# Reading a Designed Interface, One Mutation at a Time

The target is UPF0200 protein ENI53_00170, and the chain shown may be one domain of it: MKAIAFTGLPGAGKTEAVNIAKELGIKVVSMGDEVRNETMARGFELNDSNVGRVADEMREKYGKDIWAKKCLKKIKNNEIVVIDGIRNIEEVETFKNAIRNFILIAIHASPSTRYERLMNRRRKDDSTKIEDLKKREKRELAWGIGNVIAMADIIVVNEGSLEEFREKIMEILKN

The starting binder is a helical miniprotein of 65 residues: MSSEDDEERREVMRNLMRRFEESLRKKSPEERREYLRVFADVLREFLTEEEQREFFARYAALLRQ

A model of the two together, with the target as the first chain:
């Protein structure tokens, strides 16, 4: 069993890396999908408010690594997977304890590059989410991801063209 | 802003720096400079100017290697 997890601040390129894995036919397990599944199982509509509340309630009740544990149930012993959605160190530790060959990759871009990319996005949902988050809540989210980045095994800098980035990610995923 | 919030923030920062230092010790000398630059970029999102000065003072010797 081998698992590769991507992390990074918003606008760094994590979503692009995950999409590349999907294009290559690599299985992706997503903590966000597990949150959405639980939200639906509770009978709630899938909107950002309900999803966020369910995510936080489950972490509070069952531990900060609950979504990692749910993802682990979907990983078979003899497959290669990409793990999406790591937000805290407890999740990293849970994956490292359960998966012998677990590699954490931080995708990085400078603050100016990330801001430019986020402002250039056409999707209204992304823009609304950024504007609706309180400054304090944004900082607390970023501190969690900052701790995950501090634990990364490999750093991939994404400051250049999309093609340069795709080549780096494909090389990592094909090894 | 209460003194309790300041203490909680300092605790979070200390834990983050400890984890960063542990990770840095596992890196080769060649990797350490790039890793420090990347982490400095990450910290600019969260740090006050005073905290940034403390960070750079603490790791200035490593950045020069």
């Amino acid at each position: 069993m081998k698992a590769i997890a991507f992390t990074g601040l918003p606008g760094a390129g994590k979503t692009e890396a995950v999409n590349i894995a999907k294009e290559l036919g690599i299985k992706v397990v997503s903590m966000g999908d597990e949150v959405r599944n639980e939200t639906m199982a509770r009978g709630f509509e899938l909107n950002d408010s309900n999803v966020g509340r369910v995510a936080d309630e489950m972490r509070e009740k069952y531990g900060k690594d609950i979504w990692a544990k749910k993802c682990l149930k979907k990983i078979k012993n003899n497959e290669i997977v990409v793990i999406d959605g790591i937000r805290n160190i407890e999740e990293v530790e849970t994956f490292k304890n359960a998966i012998r060959n677990f590699i954490l990759i931080a995708i990085h871009a400078s603050p100016s590059t990330r801001y430019e990319r986020l402002m250039n996005r056409r999707r209204k949902d992304d823009s609304t989410k950024i504007e609706d988050l309180k400054k304090r809540e944004k900082r607390e989210l970023a501190w969690g991801i900052g701790n995950v980045i501090a634990m990364a095994d490999i750093i991939v800098v994404n400051e250049g063209s999309l093609e340069e980035f795709r080549e780096k990610i494909m090389e990592i995923l094909k090894n | 802003m209460s003194s309790e919030d300041d203490e909680e923030r300092r605790e979070v920062m200390r834990n983050l720096m400890r984890r960063f230092e542990e990770s840095l010790r596992k890196k080769s000398p060649e990797e350490r400079r790039e890793y420090l630059r990347v982490f400095a970029d990450v910290l600019r999102e969260f740090l006050t100017e005073e905290e940034q000065r403390e960070f750079f003072a603490r790791y200035a010797a490593l950045l020069r290697q």

The structures here are models, and a computed interface score, not an experiment, lies behind every effect on binding described.

Two binder helices met the target. From helix 1, Val12 and Met13 packed against the target's Trp143, Leu16 against Gly146 and Asn147, and Arg19 against Ile89, while Ser23 hydrogen-bonded to the backbone of Ala150. From helix 2, Tyr35 and Val38 leaned on Ile155, Phe39 on Ala150, Val42 on Leu9 and Ile149, and Phe46 on Leu9, Ala142 and Trp143. Asp41 bonded to His108, and Glu45 paired with Arg114. The site therefore combined a greasy surface of helix and strand with exposed backbone and charged residues around it.

## 1. Valine 38 to glutamine

The valine 38 to glutamine variant was predicted to bind the target less tightly than the current lead, here the starting design. Val38, on helix 2, had packed against the target's His108 and Ile155. Gln38 could not be placed with confidence. A likely reason is polarity: an amide is a poorer partner than valine for a nonpolar neighbor such as Ile155. Valine stayed.

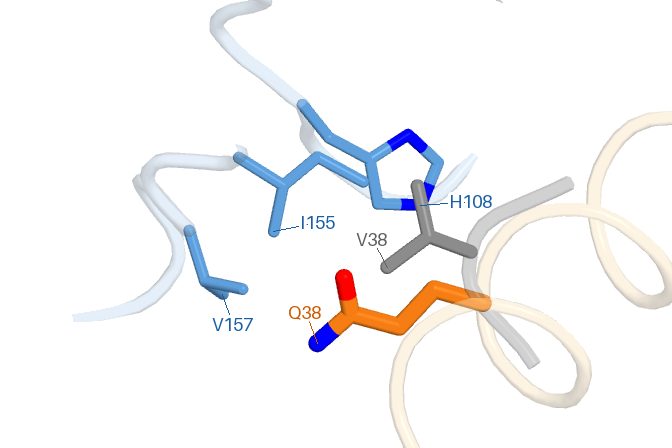
Binder mutation valine 38 to glutamine near target residues His108, Ile155 and Val157, with the old side chain in gray, the new one in orange and the target's residues in blue. Here and below, any dashes link polar atoms that lie close in one sampled model; only those that persist from model to model count as bonds in the text.

## 2. Phenylalanine 39 to tyrosine, with valine 42 to alanine

With phenylalanine 39 to tyrosine and valine 42 to alanine together, the predicted affinity probably sank below the current lead's. Both residues sit on helix 2, where Phe39 had packed on the target's Ala150, and Val42 on Leu9 and Ile149. Neither replacement settled into a reliable modelled position. Alanine's smaller side chain offers less nonpolar surface, which may have contributed, but this step could not separate the two mutations. Neither was kept.

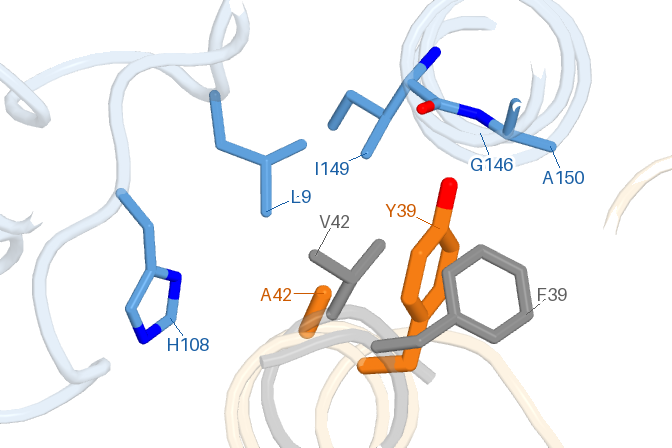
Binder mutations phenylalanine 39 to tyrosine and valine 42 to alanine, drawn with target residues Leu9, His108, Gly146, Ile149 and Ala150.

## 3. Tyrosine 35 to arginine

After tyrosine 35 to arginine, predicted binding to the target improved, tentatively. On helix 2, Tyr35 had hydrogen-bonded to the backbone of the target's Ile149 and Ala150 while packing on Ile155. Arg35 kept the Ile155 contact but bonded instead to the backbone of Ala152 and Asp153, in a loop. Elsewhere, the binder's Asp41 gained contact with Ser110, and Lys27 lost its bond to the backbone of Ala152. Arginine's long, strongly polar side chain probably suits this exposed backbone. Arg35 was carried forward in the new current lead.

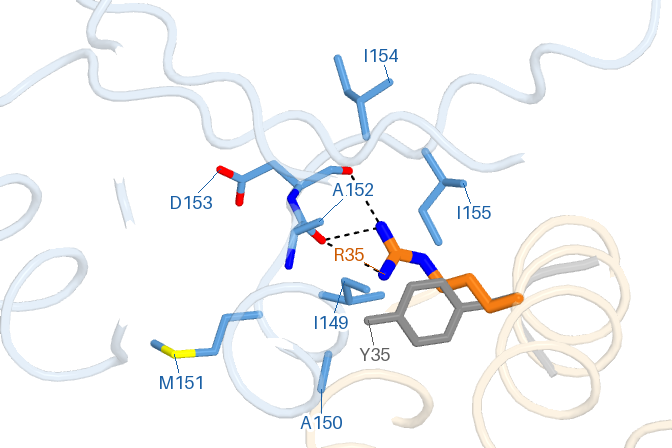
Binder mutation tyrosine 35 to arginine beside target residues Ile149 to Ile155.

## 4. Phenylalanine 20 to proline, with glutamate 45 to aspartate

Swapping in phenylalanine 20 to proline and glutamate 45 to aspartate was predicted to leave the binder a far weaker one. Phe20, on helix 1, had only grazed the target's Ala150, while Glu45, on helix 2, had hydrogen-bonded to Tyr115. Neither new side chain had a trustworthy placement. Proline commonly disrupts helices, a plausible source of trouble, though the shorter Asp45 was changed at the same time and may share the blame. The lead was unchanged.

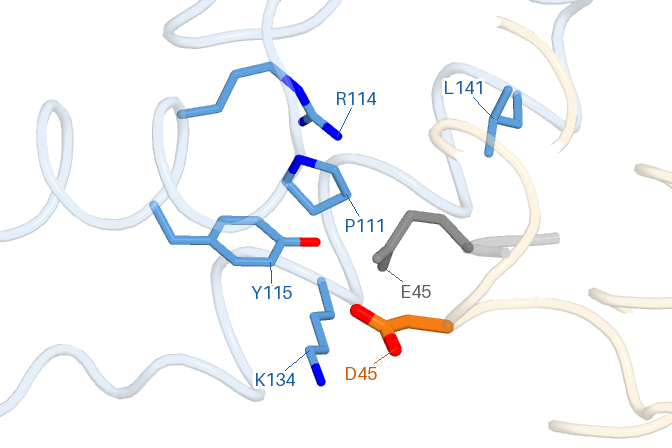
Binder mutation glutamate 45 to aspartate, with target residues Pro111, Arg114, Tyr115, Lys134 and Leu141.

## 5. Glutamate 8 to lysine, with glutamate 45 to arginine

For the binder in complex with the target, glutamate 8 to lysine plus glutamate 45 to arginine was predicted to be an affinity-reducing change. Residue 8, on helix 1, had no steady contact with the target before or after. Arg45 kept the hydrogen bond to the target's Tyr115 and packed on Tyr115 and Lys134, but its positive charge now lay close to that of Lys134. This repulsion is a reasonable suspect, though the pair was never split. Both glutamates stayed.

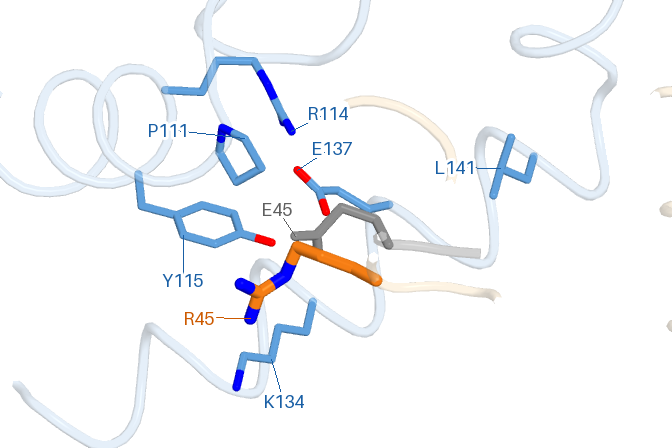
Binder mutation glutamate 45 to arginine near target residues Pro111, Arg114, Tyr115, Lys134, Glu137 and Leu141.

## 6. Arginine 35 to proline, with phenylalanine 46 to tyrosine

The variant with arginine 35 to proline and phenylalanine 46 to tyrosine was predicted to bind less tightly than the current lead. Arg35 had bonded to the backbone of the target's Ala152 and Asp153 and packed on Ile155; Phe46, further along helix 2, had packed on Leu141 and Ala142. Both replacements were modelled too uncertainly to assign contacts. Proline cannot supply arginine's charged, hydrogen-bonding side chain, which may explain part of the loss. The effect of Tyr46 remained unresolved, and neither mutation was kept.

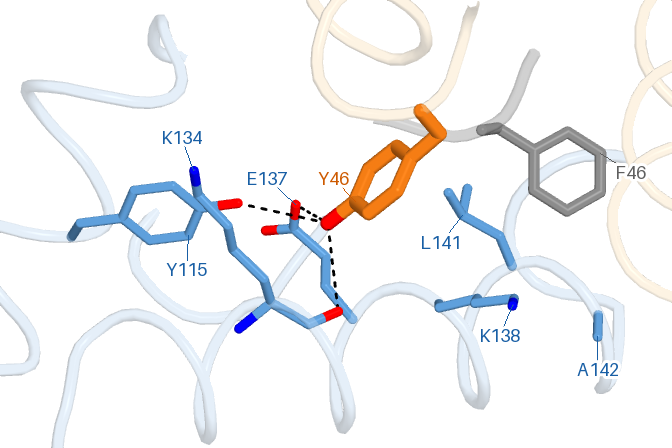
Binder mutation phenylalanine 46 to tyrosine beside target residues Tyr115, Lys134, Glu137, Lys138, Leu141 and Ala142.

## 7. Leucine 16 to methionine

With leucine 16 to methionine, the predicted affinity probably stayed level with the current lead's. On helix 1, both side chains packed on the target's Gly146 and Asn147. In the new model, residue 16 also made a hydrogen bond to Asn147 through its own backbone, and the binder's Arg19 touched Met151. Leucine and methionine are both sizeable and nonpolar, which fits the similar result. Leu16 was retained.

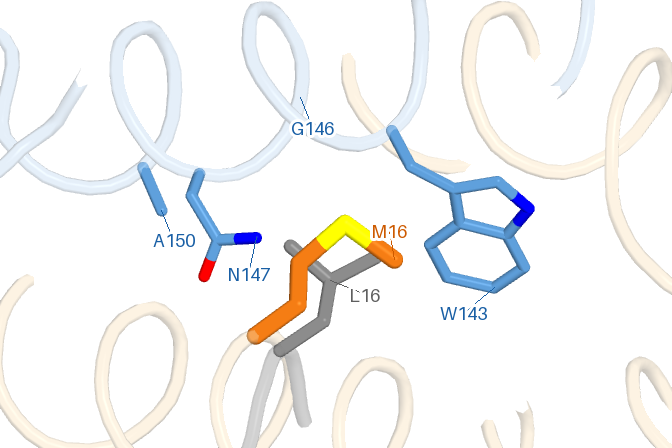
Binder mutation leucine 16 to methionine, with target residues Trp143, Gly146, Asn147 and Ala150.

## 8. Leucine 16 to asparagine, with valine 38 to leucine

After leucine 16 to asparagine and valine 38 to leucine, predicted binding was reduced, tentatively. Asn16 hydrogen-bonded to the target's Asn147 and packed on Trp143, giving up Leu16's packing on Gly146 and Asn147. Leu38 held valine's contacts with His108 and Ile155 and added Ile149. The whole binder also shifted: Met17 and Phe39 now met Trp143, Arg19 formed a salt bridge with Glu90 but left Asn147, and Asp41 left Ser110. Losing nonpolar surface at position 16 may have hurt, but the shift and the second mutation blur the cause. Neither was carried forward.

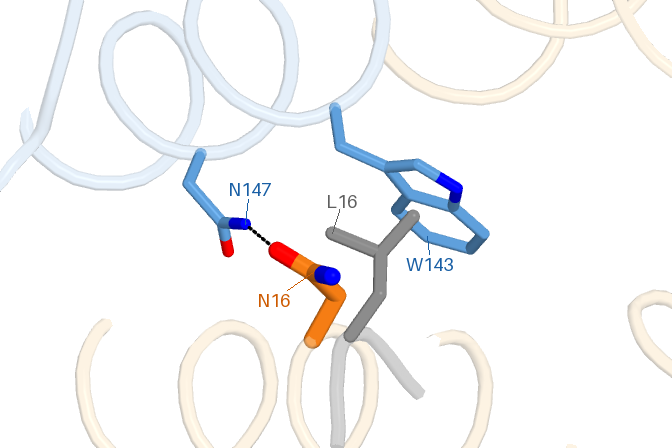
Binder mutation leucine 16 to asparagine near target residues Trp143 and Asn147, with the old binder laid onto the new pose.

## 9. Arginine 19 to tyrosine, with aspartate 41 to glutamate

Swapping in arginine 19 to tyrosine and aspartate 41 to glutamate was predicted to leave the binder a stronger one. On helix 1, Tyr19 kept arginine's packing on the target's Ile89 and Asn147 and added Met151, while losing the hydrogen bond to Asn147. On helix 2, Glu41 kept the bond to His108 and the contact with Ser110, but gave up Pro111 and came near the like-charged Glu159. Elsewhere, Leu16's backbone bonded to Asn147, and Glu45 packed on Tyr115 and formed a salt bridge with Lys134. Tyrosine's aromatic surface may favor the nonpolar neighbors, but the two mutations shared the result. Both entered the new current lead.

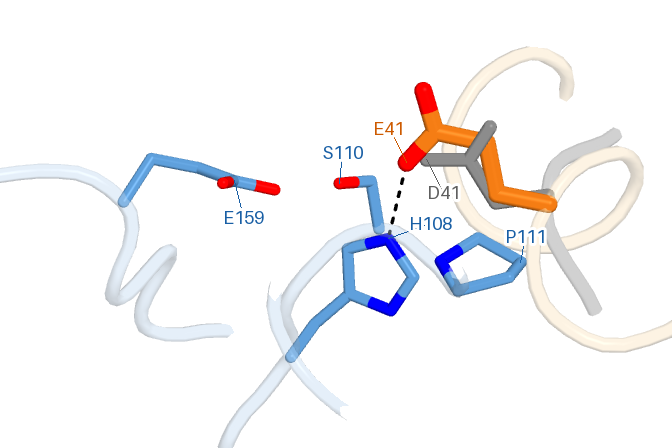
Binder mutation aspartate 41 to glutamate beside target residues His108, Ser110, Pro111 and Glu159.

## 10. Arginine 35 to tyrosine

In complex with the target, arginine 35 to tyrosine was predicted to be a strongly affinity-reducing change. It restored the starting residue within the improved binder. Tyr35 still packed on the target's Ile155, but bonded to the backbone of Ala150 rather than that of Ala152 and Asp153. Glu45 also lost its packing and salt bridge with Lys134. As in step 3, the longer, charged arginine seemed the better match for the loop backbone. Arg35 stayed.

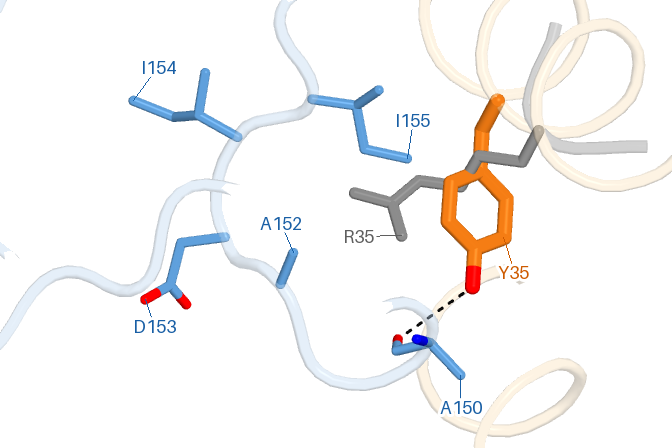
Binder mutation arginine 35 to tyrosine, with target residues Ala150, Ala152, Asp153, Ile154 and Ile155.

## 11. Valine 12 to leucine, with valine 38 to isoleucine

The variant carrying valine 12 to leucine and valine 38 to isoleucine was predicted to bind about as tightly as the current lead. On helix 1, residue 12 packed on the target's Ala142 before and after. On helix 2, residue 38 likewise kept His108 and Ile155. Each swap exchanged one nonpolar side chain for a slightly larger one, consistent with the small overall effect. The lead kept both valines.

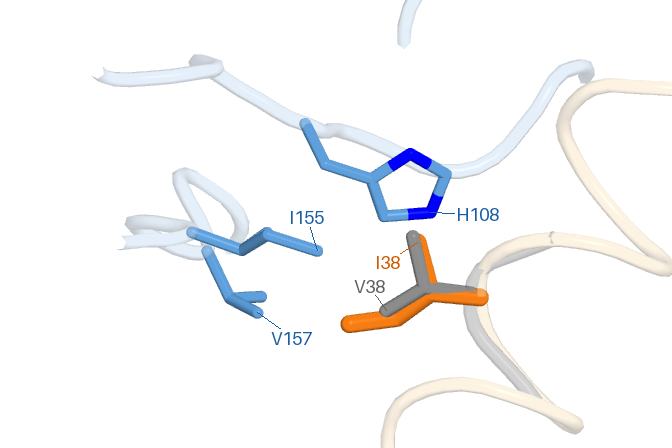
Binder mutation valine 38 to isoleucine near target residues His108, Ile155 and Val157.

## 12. Valine 38 to proline

With valine 38 to proline, the predicted affinity probably sank far below the current lead's. Val38's packing on the target's His108 and Ile155 gave way to a side chain with no dependable position. Proline is nonpolar too, so greasiness alone was evidently not enough; its poor fit within a helix is the likelier problem. Val38 remained.

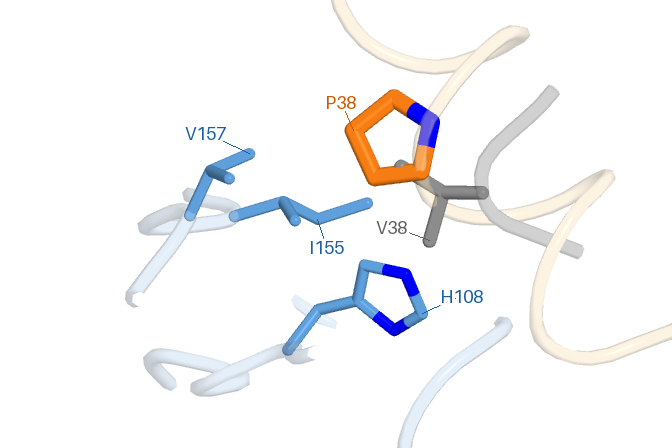
Binder mutation valine 38 to proline beside target residues His108, Ile155 and Val157.

## 13. Tyrosine 19 to aspartate, with glutamate 41 to leucine

After tyrosine 19 to aspartate and glutamate 41 to leucine, predicted binding was greatly reduced, tentatively. Tyr19 had packed on the target's Ile89, Asn147 and Met151; Glu41 had bonded to His108 and touched Ser110, despite lying near Glu159. The model gave neither new residue a firm placement. A small, charged aspartate is a poor substitute for an aromatic ring beside Ile89 and Met151, while leucine cannot make glutamate's side-chain hydrogen bond. Their separate shares are unknown, and both were dropped.

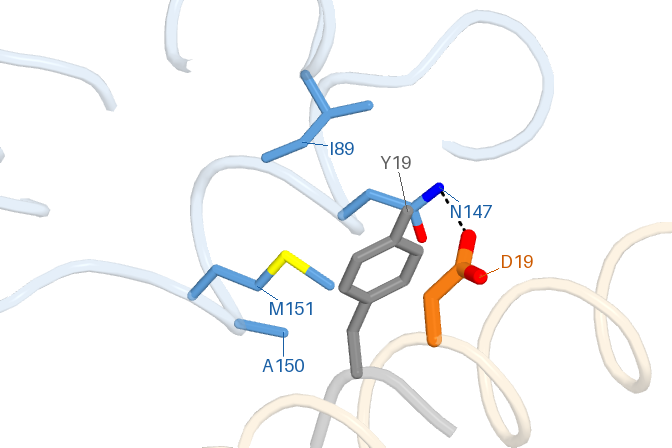
Binder mutation tyrosine 19 to aspartate, with target residues Ile89, Asn147, Ala150 and Met151.

## 14. Arginine 35 to aspartate, with glutamate 41 to lysine

Swapping in arginine 35 to aspartate and glutamate 41 to lysine was predicted to leave a far weaker binder. The mutations reversed the charge at two helix 2 positions. Arg35 had held the backbone of the target's Ala152 and Asp153, and Glu41 had bonded to His108; neither replacement could be positioned reliably. Asp35 is shorter and would bring negative charge toward Asp153, a plausible penalty, but Lys41 was not tested apart from it. The lead was unchanged.

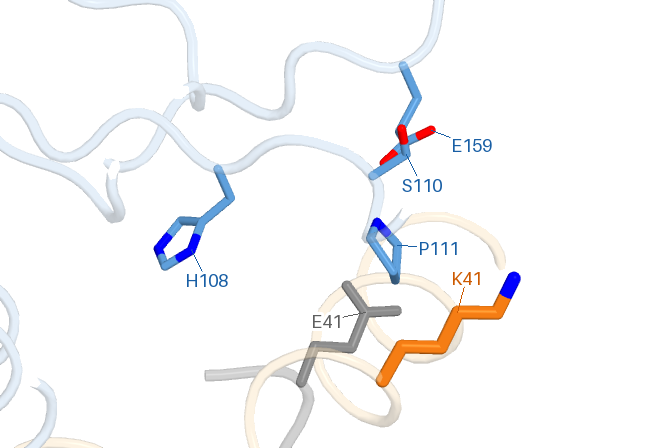
Binder mutation glutamate 41 to lysine near target residues His108, Ser110, Pro111 and Glu159.

## 15. Phenylalanine 39 to tyrosine

For the binder in complex with the target, phenylalanine 39 to tyrosine was predicted to be an affinity-enhancing change. Phe39 had packed on the target's Ala150. Tyr39 kept that contact, added packing on Gly146 and hydrogen-bonded to Gly146's backbone. Glu41 also gained contact with Pro111, and Val42 with Leu9. The added polar group probably helped by making that bond while the ring stayed packed. This mutation had appeared in the weaker pair of step 2, so that result should not be pinned on tyrosine. Tyr39 joined the current lead.

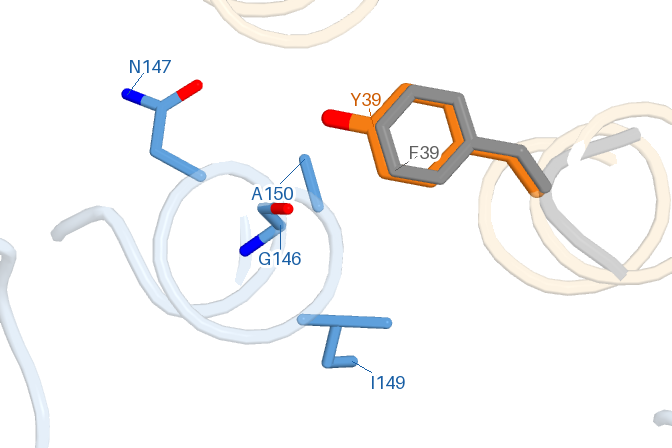
Binder mutation phenylalanine 39 to tyrosine beside target residues Gly146, Asn147, Ile149 and Ala150.

## 16. Glutamate 34 to phenylalanine, with tyrosine 39 to methionine

The variant with glutamate 34 to phenylalanine and tyrosine 39 to methionine was predicted to bind more tightly than the current lead. At the start of the helix 2 contacts, Glu34 had merely brushed the target's Val157; Phe34 packed on both Ile155 and Val157. Met39 kept Ala150 but lost Gly146, including the backbone hydrogen bond. New nonpolar contact at position 34 may have outweighed that loss, though the pair was not separated. Both mutations were carried forward.

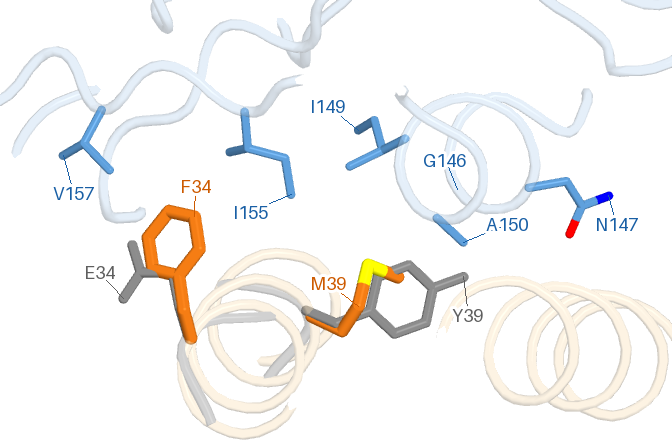
Binder mutations glutamate 34 to phenylalanine and tyrosine 39 to methionine, with target residues Gly146, Asn147, Ile149, Ala150, Ile155 and Val157.

## 17. Leucine 16 to serine, with tyrosine 19 to valine

With leucine 16 to serine and tyrosine 19 to valine, the predicted affinity probably sank far below the current lead's. Ser16 kept the backbone hydrogen bond to the target's Asn147 and added another bond to that residue, but lost Leu16's packing on Gly146. Val19 still touched Asn147 and Met151, but no longer Ile89. Both changes removed side-chain bulk from helix 1, a likely common cause, although their shares cannot be divided. Leu16 and Tyr19 stayed.

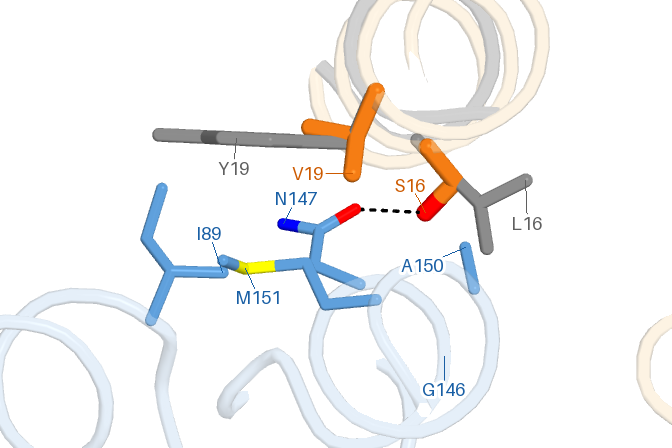
Binder mutations leucine 16 to serine and tyrosine 19 to valine near target residues Ile89, Gly146, Asn147, Ala150 and Met151.

## 18. Phenylalanine 46 to alanine

After phenylalanine 46 to alanine, predicted binding was reduced, tentatively. On helix 2, Phe46 had packed on the target's Lys138 and Leu141; Ala46 made only marginal contact with them. With no other mutation present, the loss of a large aromatic side chain is the natural explanation. Phe46 stayed.

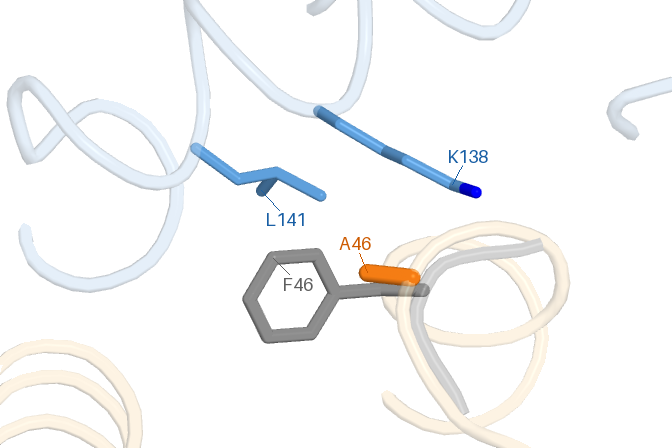
Binder mutation phenylalanine 46 to alanine beside target residues Lys138 and Leu141.

## 19. Arginine 44 to tyrosine

Swapping in arginine 44 to tyrosine was predicted to leave the binder a weaker one. Both side chains, on helix 2, packed on the target's Pro111, so the listed contacts do not explain the difference. Arg44 was kept.

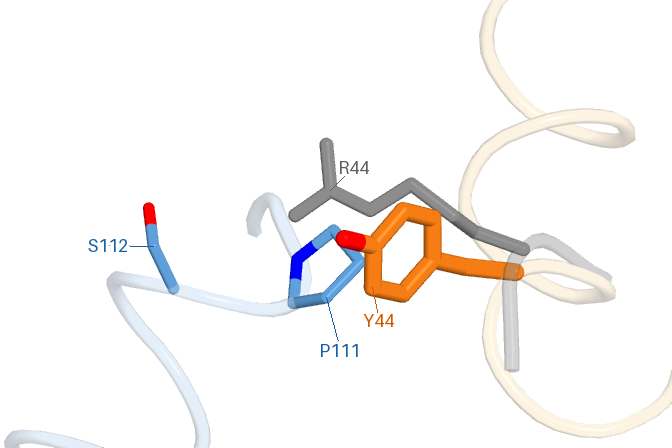
Binder mutation arginine 44 to tyrosine, with target residues Pro111 and Ser112.

## The final design

The best design was the lead from step 16, predicted to bind far more tightly than the start. It carried Tyr19, Phe34, Arg35, Met39 and Glu41: MSSEDDEERREVMRNLMRYFEESLRKKSPEERRFRLRVMAEVLREFLTEEEQREFFARYAALLRQ

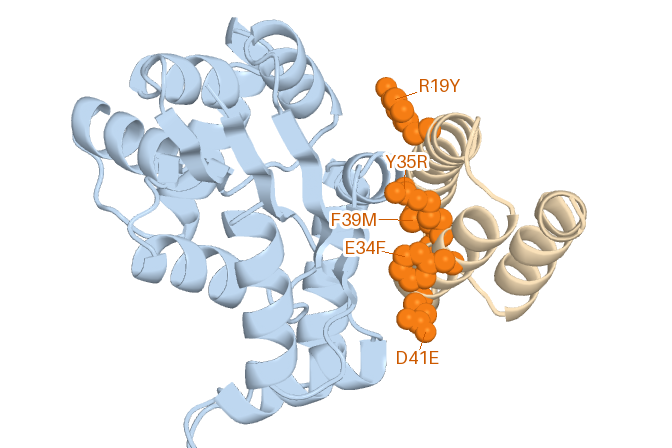
The whole final complex, with the target in pale blue, the binder in pale orange and the side chains that differ from the start as orange spheres.

## What this target wants from a binder

The predictions favor nonpolar side chains of the right size over the target's greasy surface. Position 38 suited valine against His108 and Ile155; isoleucine looked comparable in a pair, while glutamine and especially proline did worse alone. Position 46 needed more bulk than alanine, and phenylalanine served well. Leucine or methionine suited position 16, whereas asparagine and serine appeared only in weaker pairs. Tyrosine 19 arrived in a stronger pair, and its aspartate and valine replacements came in much weaker ones.

Position 35 gave the clearest polar lesson: arginine outperformed tyrosine in two different leads, apparently by reaching the loop backbone at Ala152 and Asp153. At position 45, glutamate suited Tyr115 and Lys134; aspartate and arginine fared worse, but only in pairs. Glutamate 41 is supported by its bond to His108, although its nearness to Glu159 and its paired trials leave doubt.

Position 39 is less settled. Tyrosine improved on phenylalanine alone, but methionine then came in with Phe34, so the benefit of either newcomer is unproven. Phe34 does offer sensible nonpolar contact with Ile155 and Val157. Arg44 is worth keeping, for reasons the contacts do not show.

What the predictions advise against is proline within the contacting helices, lost bulk at position 46, and polar replacements at position 38. Positive charge near Lys134 and negative charge near Asp153 also deserve caution, though their tests were confounded by second mutations.